Mutations in a minibinder against a halobacterial IclR-type protein

The target was an HTH iclR-type domain-containing protein from Halobacteria, possibly a single domain of it.

Target sequence: MATKSKTMDDEPEGQVVLGLLGDHPKTKMLLALLTNPDRDYNLSDIARMADADRSTIHRHIDDLLEYGVIKKTRKAGNAWMYQIDKDNGAAEAFANFEWEAIKALGESRDGDE

Starting binder sequence: SKKIWKYYEVRHKMAKEVKKYGKQSIEEIKKALEELVEGIDDKEIKEEAEKIKKAFIKWLEEKQ

Computed backbone of the complex, before any changes:
């Protein structure tokens, strides 16, 4: 019998979005950065939060930057920090999608309207 | 409109309370979530936060 993680790695928002779209690394990276949209993170933090190895994160970080859904914010030592780009329309749309998916989860199980 | 980011500010505060699971009782966490939402002044944000609070509480109760 599988035991749930004691670090809350399967939070409601991750459960719904990953269940709907699949657990692709890019999706997990975006969800990780949406944990706190006002904070930036280095790649090691993103890898840990997204439960992906560093080489996988390196391959996908450039795609997310190219589409503008994330941005580089500053250099901390020799490493860049990254954050959701709150001014990007696709990032905003993804956040709205996640928000609606979370709300639907709360409503779908014998719950109130 | 950038109101989604105000919603995420509230969601972040709720997630911080939920992460206290195992260190605080589920009842203590539910009370903190209720107080957080009760303190929201903007009616639209408050109404959305109630829906997210409901989802978080359901998720917590699955942990029992």
């Amino acid at each position: 019998m599988a035991t749930k993680s004691k670090t809350m790695d399967d939070e409601p928002e991750g459960q719904v979005v990953l269940g709907l779209l699949g657990d692709h690394p890019k999706t997990k990276m975006l969800l990780a950065l949406l944990t706190n949209p006002d904070r930036d993170y280095n790649l090691s933090d993103i890898a840990r939060m997204a439960d992906a190895d560093r080489s996988t994160i390196h391959r996908h970080i450039d795609d997310l930057l190219e589409y503008g859904v994330i941005k580089k914010t500053r250099k901390a030592g020799n490493a860049w920090m990254y954050q959701i780009d709150k001014d990007n329309g696709a990032a905003e749309a993804f956040a709205n999608f996640e928000w609606e998916a979370i709300k639907a989860l709360g409503e779908s199980r014998d719950g109130d309207e | 409109s950038k109101k989604i980011w105000k919603y995420y500010e509230v969601r972040h505060k709720m997630a911080k309370e939920v992460k206290k699971y195992g260190k605080q009782s589920i009842e203590e966490i539910k009370k903190a979530l209720e107080e957080l939402v009760e303190g929201i002044d903007d009616k639209e944000i408050k109404e959305e936060a109630e829906k997210i609070k409901k989802a978080f509480i359901k998720w917590l109760e699955e942990k029992q």

All structures and binding effects described here were computed, and none was measured in a laboratory.

The first candidate, W5L, ranked worse than the starting design, which remained the incumbent. Trp5, in the binder's first helix, had lain against the target's Leu34, Pro37, Ile84, Lys86, Ala91, Glu92 and Ala95 and hydrogen-bonded to the Lys86 backbone. The leucine variant could not be placed reliably, perhaps because leucine is too small for this surface and lacks the indole's hydrogen-bond donor.

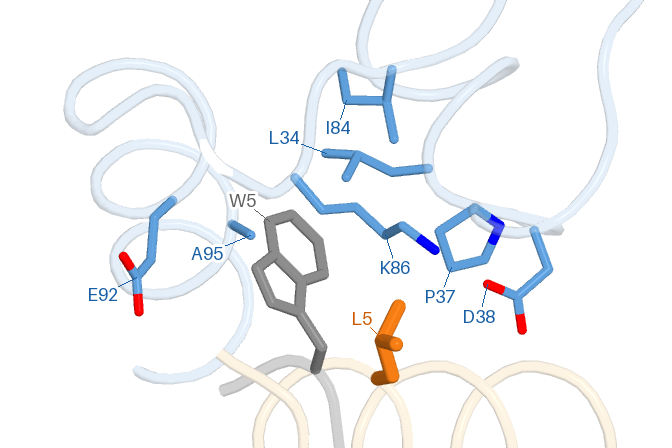
W5L, with the old side chain in gray, the new one in orange and target residues, including Leu34, Pro37 and Lys86, in blue. Dashes in these pictures mark polar contacts in a single prediction; some don't hold up in repeat predictions, and the text doesn't count them.

Y8R, one turn along the helix, also scored below the incumbent. Tyr8 had contacted the target's Leu34, Pro37, Ala95 and Trp99, with hydrogen bonds to Glu98 and the Ala95 backbone. The arginine variant's pose was uncertain, but a charge plausibly suited these largely nonpolar surroundings poorly.

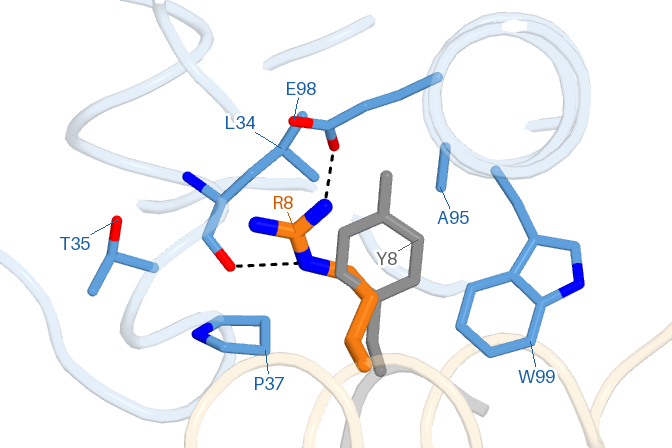
Y8R beside the target's Leu34, Pro37, Ala95, Glu98 and Trp99.

I52V, in the third helix, left the ranking about level and was not kept. Ile52 had rested on the target's Trp99, Ile102 and Lys103. Valine lost Lys103 but retained the hydrophobic partners, while the binder's Lys54 gained a salt bridge to the target's Asp110.

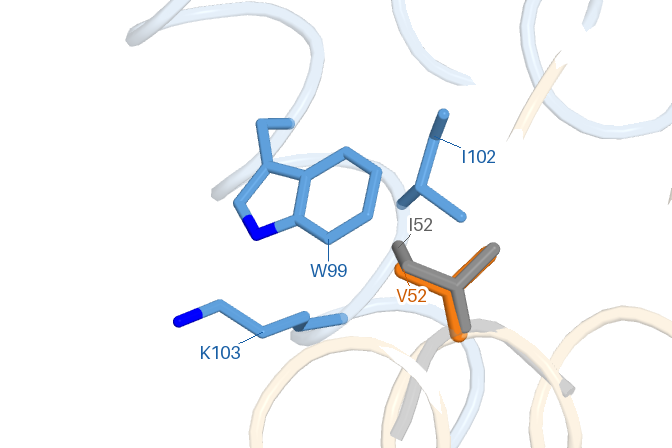
I52V with the target's Trp99, Ile102 and Lys103.

With R11K, predicted affinity rose, and the candidate became the incumbent. Arg11 had formed salt bridges with the target's Glu13 and Glu98, hydrogen-bonded to the Leu34 backbone and packed against Glu13 and Trp99. Lysine kept only the Glu13 bridge and the Trp99 contact. Its charge still suited the acidic site, but the contacts did not explain the gain.

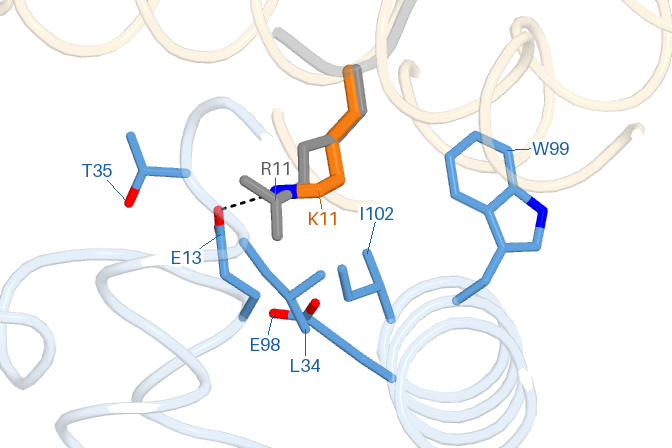
R11K among the target's Glu13, Leu34, Glu98 and Trp99.

Y8M was predicted to strengthen binding further and was carried forward. Methionine gave up the tyrosine's hydrogen bonds and its packing on the target's Leu34 and Glu98, but still met Pro37, Ala95 and Trp99. The binder's Lys11 regained the links to Glu98 and the Leu34 backbone, suggesting that a slimmer nonpolar neighbor left it more room.

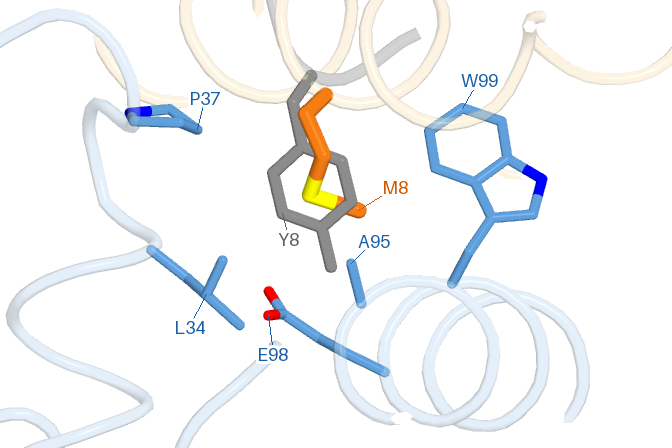
Y8M against the target's Pro37, Ala95 and Trp99.

W5D scored far below the incumbent. The tryptophan's broad contact with the target, including Leu34, Pro37 and Ala95, gave way to no dependable pose. Aspartate would be expected to leave this patch uncovered and bring a negative charge near the target's Glu92.

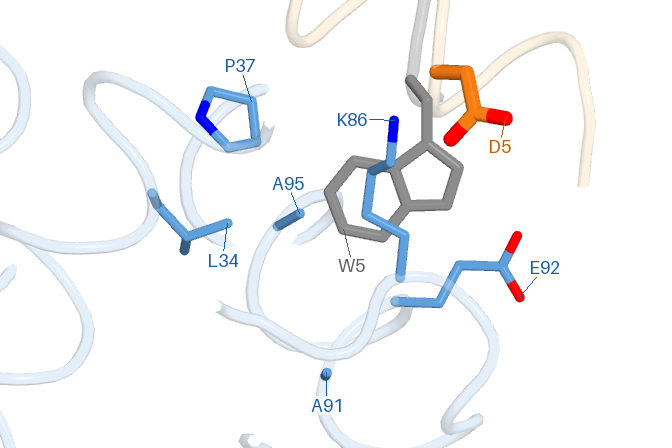
W5D with the target's Leu34, Pro37, Lys86, Glu92 and Ala95.

Predicted affinity fell sharply when S1D and I4S were combined. The binder's first residue only grazed the target's Glu92 in either form. Ile4 had covered the target's Glu92, Ala95, Asn96 and Trp99, whereas serine reached only Glu92, to which it hydrogen-bonded. Lost nonpolar packing was a likely cause, although the mutations were not tested separately.

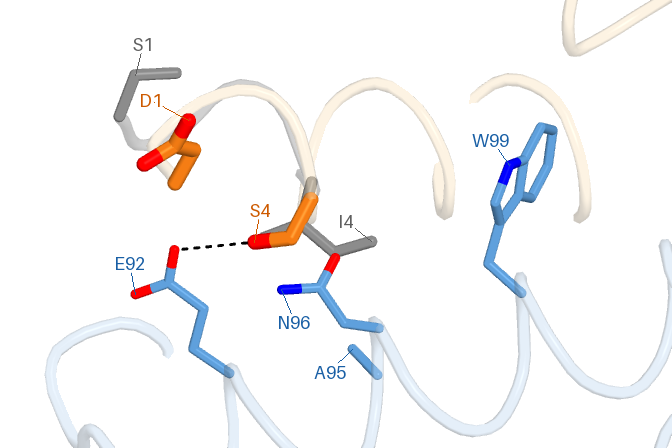
I4S and S1D near the target's Glu92, Ala95, Asn96 and Trp99.

K58R made no appreciable difference to the ranking and was set aside. Lys58, in the third helix, had touched the target's Gly106 and hydrogen-bonded to Ser108 and to the Leu105 and Ser108 backbones. Arginine kept just a bond to Ser108, implying that the other interactions were dispensable.

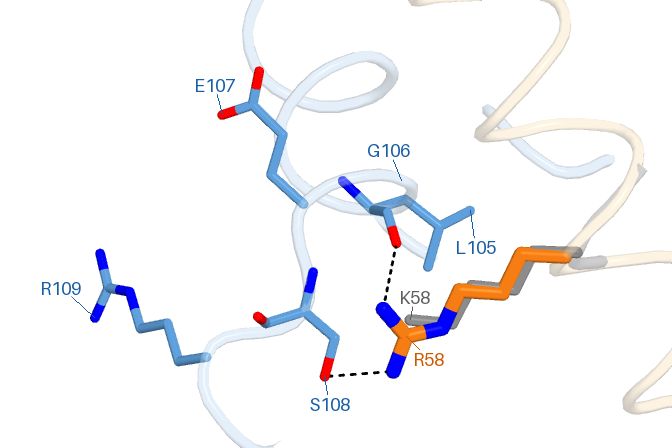
K58R alongside the target's Leu105, Gly106 and Ser108.

The candidate carrying Y7L and E48R ranked far worse. Leucine, like Tyr7, leaned on the target's Trp99. Glu48, in the third helix, had packed against Trp99 and the target's Lys103, hydrogen-bonding to the former and pairing with the latter's charge. Arginine scarcely reached Trp99, and the binder's Met8 lost that residue too. The charge reversal near Lys103 was the more obvious suspect, though it was not isolated.

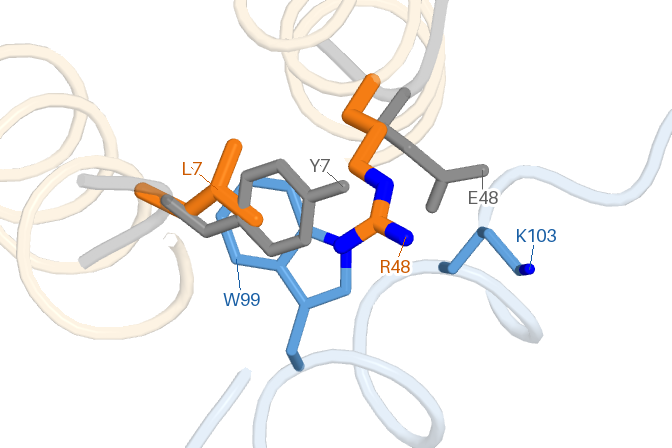
E48R and Y7L with the target's Trp99 and Lys103.

K54R with A55T scored about the same as the incumbent and was not adopted. Lys54 had only brushed the target's Gly106, while arginine formed a salt bridge with Asp110. Threonine kept Ala55's packing on the target's Ile102 and Leu105 and added hydrogen bonds to the Ile102 and Gly106 backbones. Losses elsewhere may have offset these gains: the binder's Phe56 left Ile102, and its Lys58 released the Leu105 backbone.

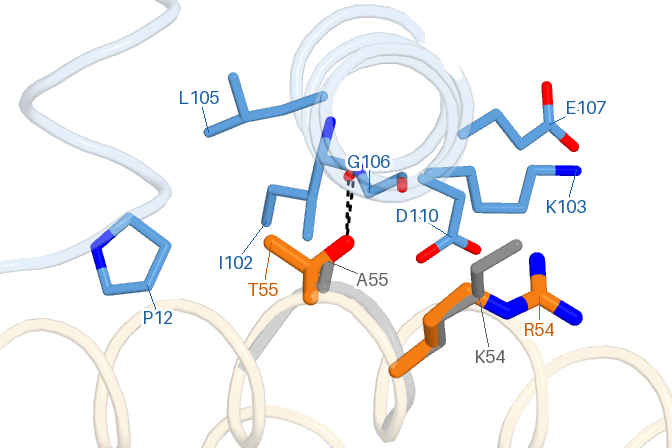
A55T and K54R facing the target's Ile102, Leu105, Gly106 and Asp110.

E9R together with A55S raised predicted affinity, giving a new incumbent. Glu9, in the first helix, had made no lasting contact, whereas arginine formed a salt bridge with the target's Asp38, despite lying near its Lys86. Serine preserved the alanine's packing and hydrogen-bonded to the backbone at the target's Ile102, Lys103 and Gly106. Either the complementary charge or the compact hydroxyl group could have been responsible.

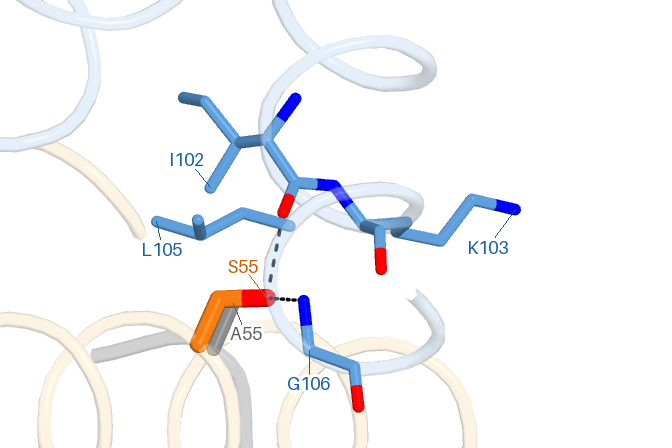
A55S beside the target's Ile102, Lys103, Leu105 and Gly106.

I52R was predicted to weaken binding. Arginine abandoned the isoleucine's contacts with the target's Trp99, Ile102 and Lys103 for a salt bridge with Glu13. The binder shifted, and its Met8 and Lys11 both came off Trp99. The new ion pair apparently could not make up for the disturbed hydrophobic center.

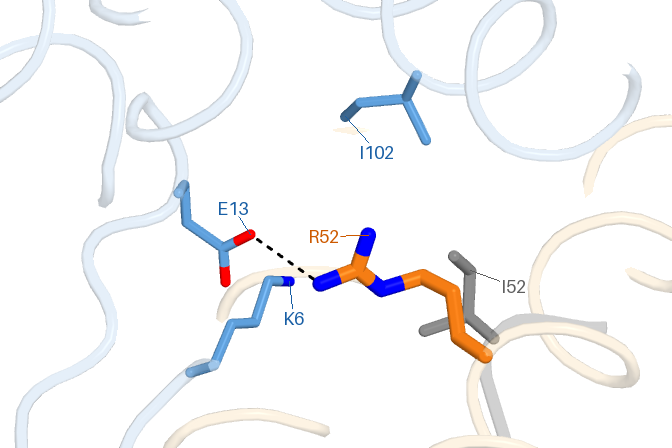
I52R with the target's Lys6, Glu13 and Ile102, the old binder overlaid on the new pose.

Pairing M8F with S55N put the candidate far below the incumbent. Phenylalanine retained the target's Pro37 and Ala95 and added Leu34 and Glu98, but lost Trp99. Asparagine held none of the serine's contacts. The pose moved, and the binder's Lys11 parted from Leu34, Trp99 and Ile102. Extra bulk at either position might have displaced the helices.

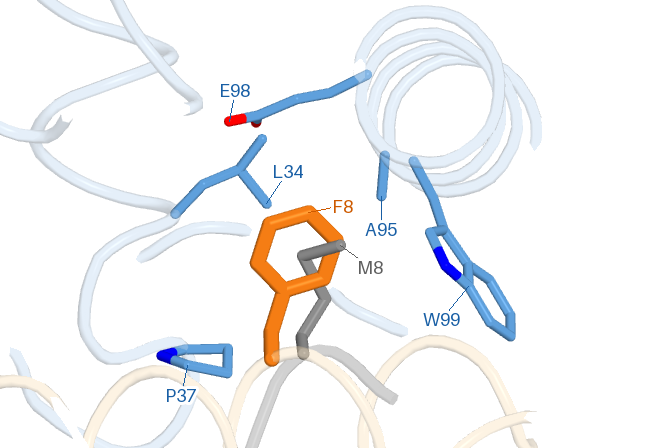
M8F among the target's Leu34, Pro37, Ala95, Glu98 and Trp99.

E48R with F56M likewise ranked far worse. Arginine still touched the target's Trp99 but lost the glutamate's hydrogen bond to it and the salt bridge to Lys103. Phe56 had rested on the target's Pro12 and Ile102, whereas methionine barely reached Glu13. The binder shifted, taking its Met8 and Lys11 off Trp99. This again cast suspicion on Arg48, though losing the aromatic ring may also have mattered.

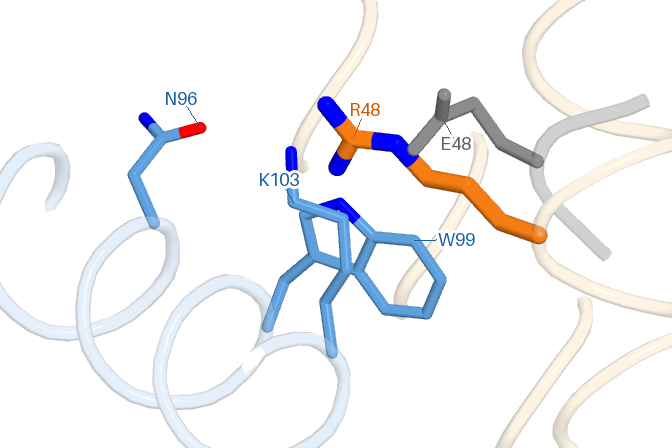
E48R near the target's Asn96, Trp99 and Lys103.

The combination of Y7K and I52V scored above the incumbent and replaced it. Lysine maintained the tyrosine's contact with the target's Trp99, and valine this time kept Trp99, Ile102 and Lys103. The binder's Lys51 gained contact with the target's Glu107 and no longer sat close to the like charge of Lys103. Because I52V alone had been neutral, Lys7 may have contributed, perhaps by complementing an acidic target, but the earlier test had used a different background.

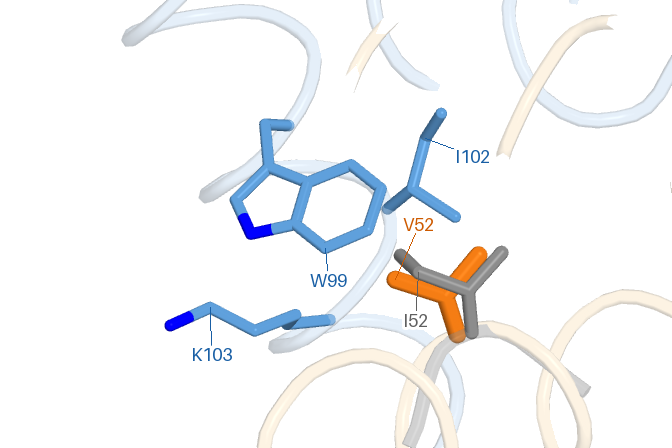
I52V against the target's Trp99, Ile102 and Lys103.

Predicted affinity fell with E48D and F56K, and both were discarded. Aspartate reproduced the glutamate's interactions with the target's Trp99 and Lys103. Lysine traded Phe56's packing on the target's Pro12 for salt bridges to Glu11 and Glu13, while the binder's Lys19 lost its own bridge to Glu11 and its Lys11 left Trp99. These changes pointed toward position 56 without establishing it as the cause.

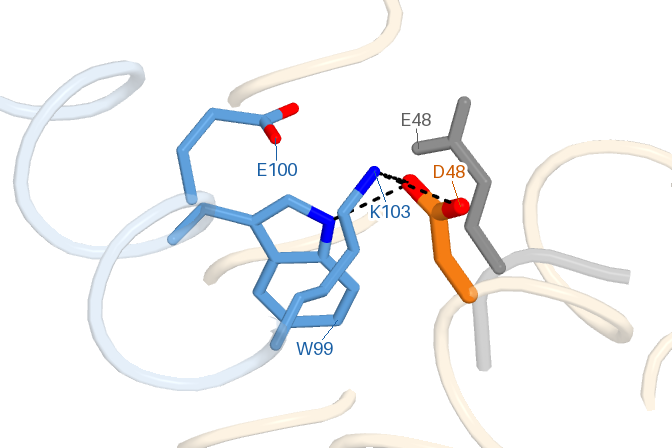
E48D with the target's Trp99, Glu100 and Lys103.

The best design carried Y7K, M at position 8 through Y8M, E9R, R11K, I52V and A55S. It ranked far better than the starting design, and its interface was predicted with confidence.

Final binder sequence: SKKIWKKMRVKHKMAKEVKKYGKQSIEEIKKALEELVEGIDDKEIKEEAEKVKKSFIKWLEEKQ

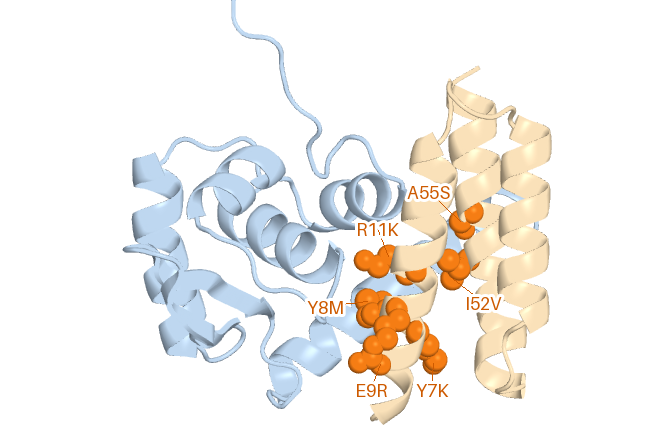
The final complex, with the target in pale blue, the binder in pale orange and the side chains that differ from the start as orange spheres.

Overall, the predictions favored a binder whose first and third helices enclosed the target's Trp99. In the first helix, they favored tryptophan at position 5 for the patch around the target's Leu34, Pro37 and Ala95, isoleucine at 4, flexible, nonpolar methionine at 8, and lysine at 11 between the target's Glu13 and Glu98. Positive side chains at 7 and 9 accompanied gains, though only in paired mutations. In the third helix, the preferred pattern was an acidic residue at 48 facing the target's Trp99 and Lys103, a branched hydrophobic residue at 52, a small one such as serine at 55 against the target's helix backbone, and phenylalanine at 56 over its Pro12.

The predictions argued against shrinking Trp5 or placing arginine at 8 or 52. On the weaker evidence of paired mutations, they also disfavored serine at 4, arginine at 48, phenylalanine at 8 with asparagine at 55, and replacement of Phe56. New salt bridges at the expense of hydrophobic packing accompanied weaker predicted binding, as did every shift in pose that drew the binder's residues 8 and 11 away from the target's Trp99.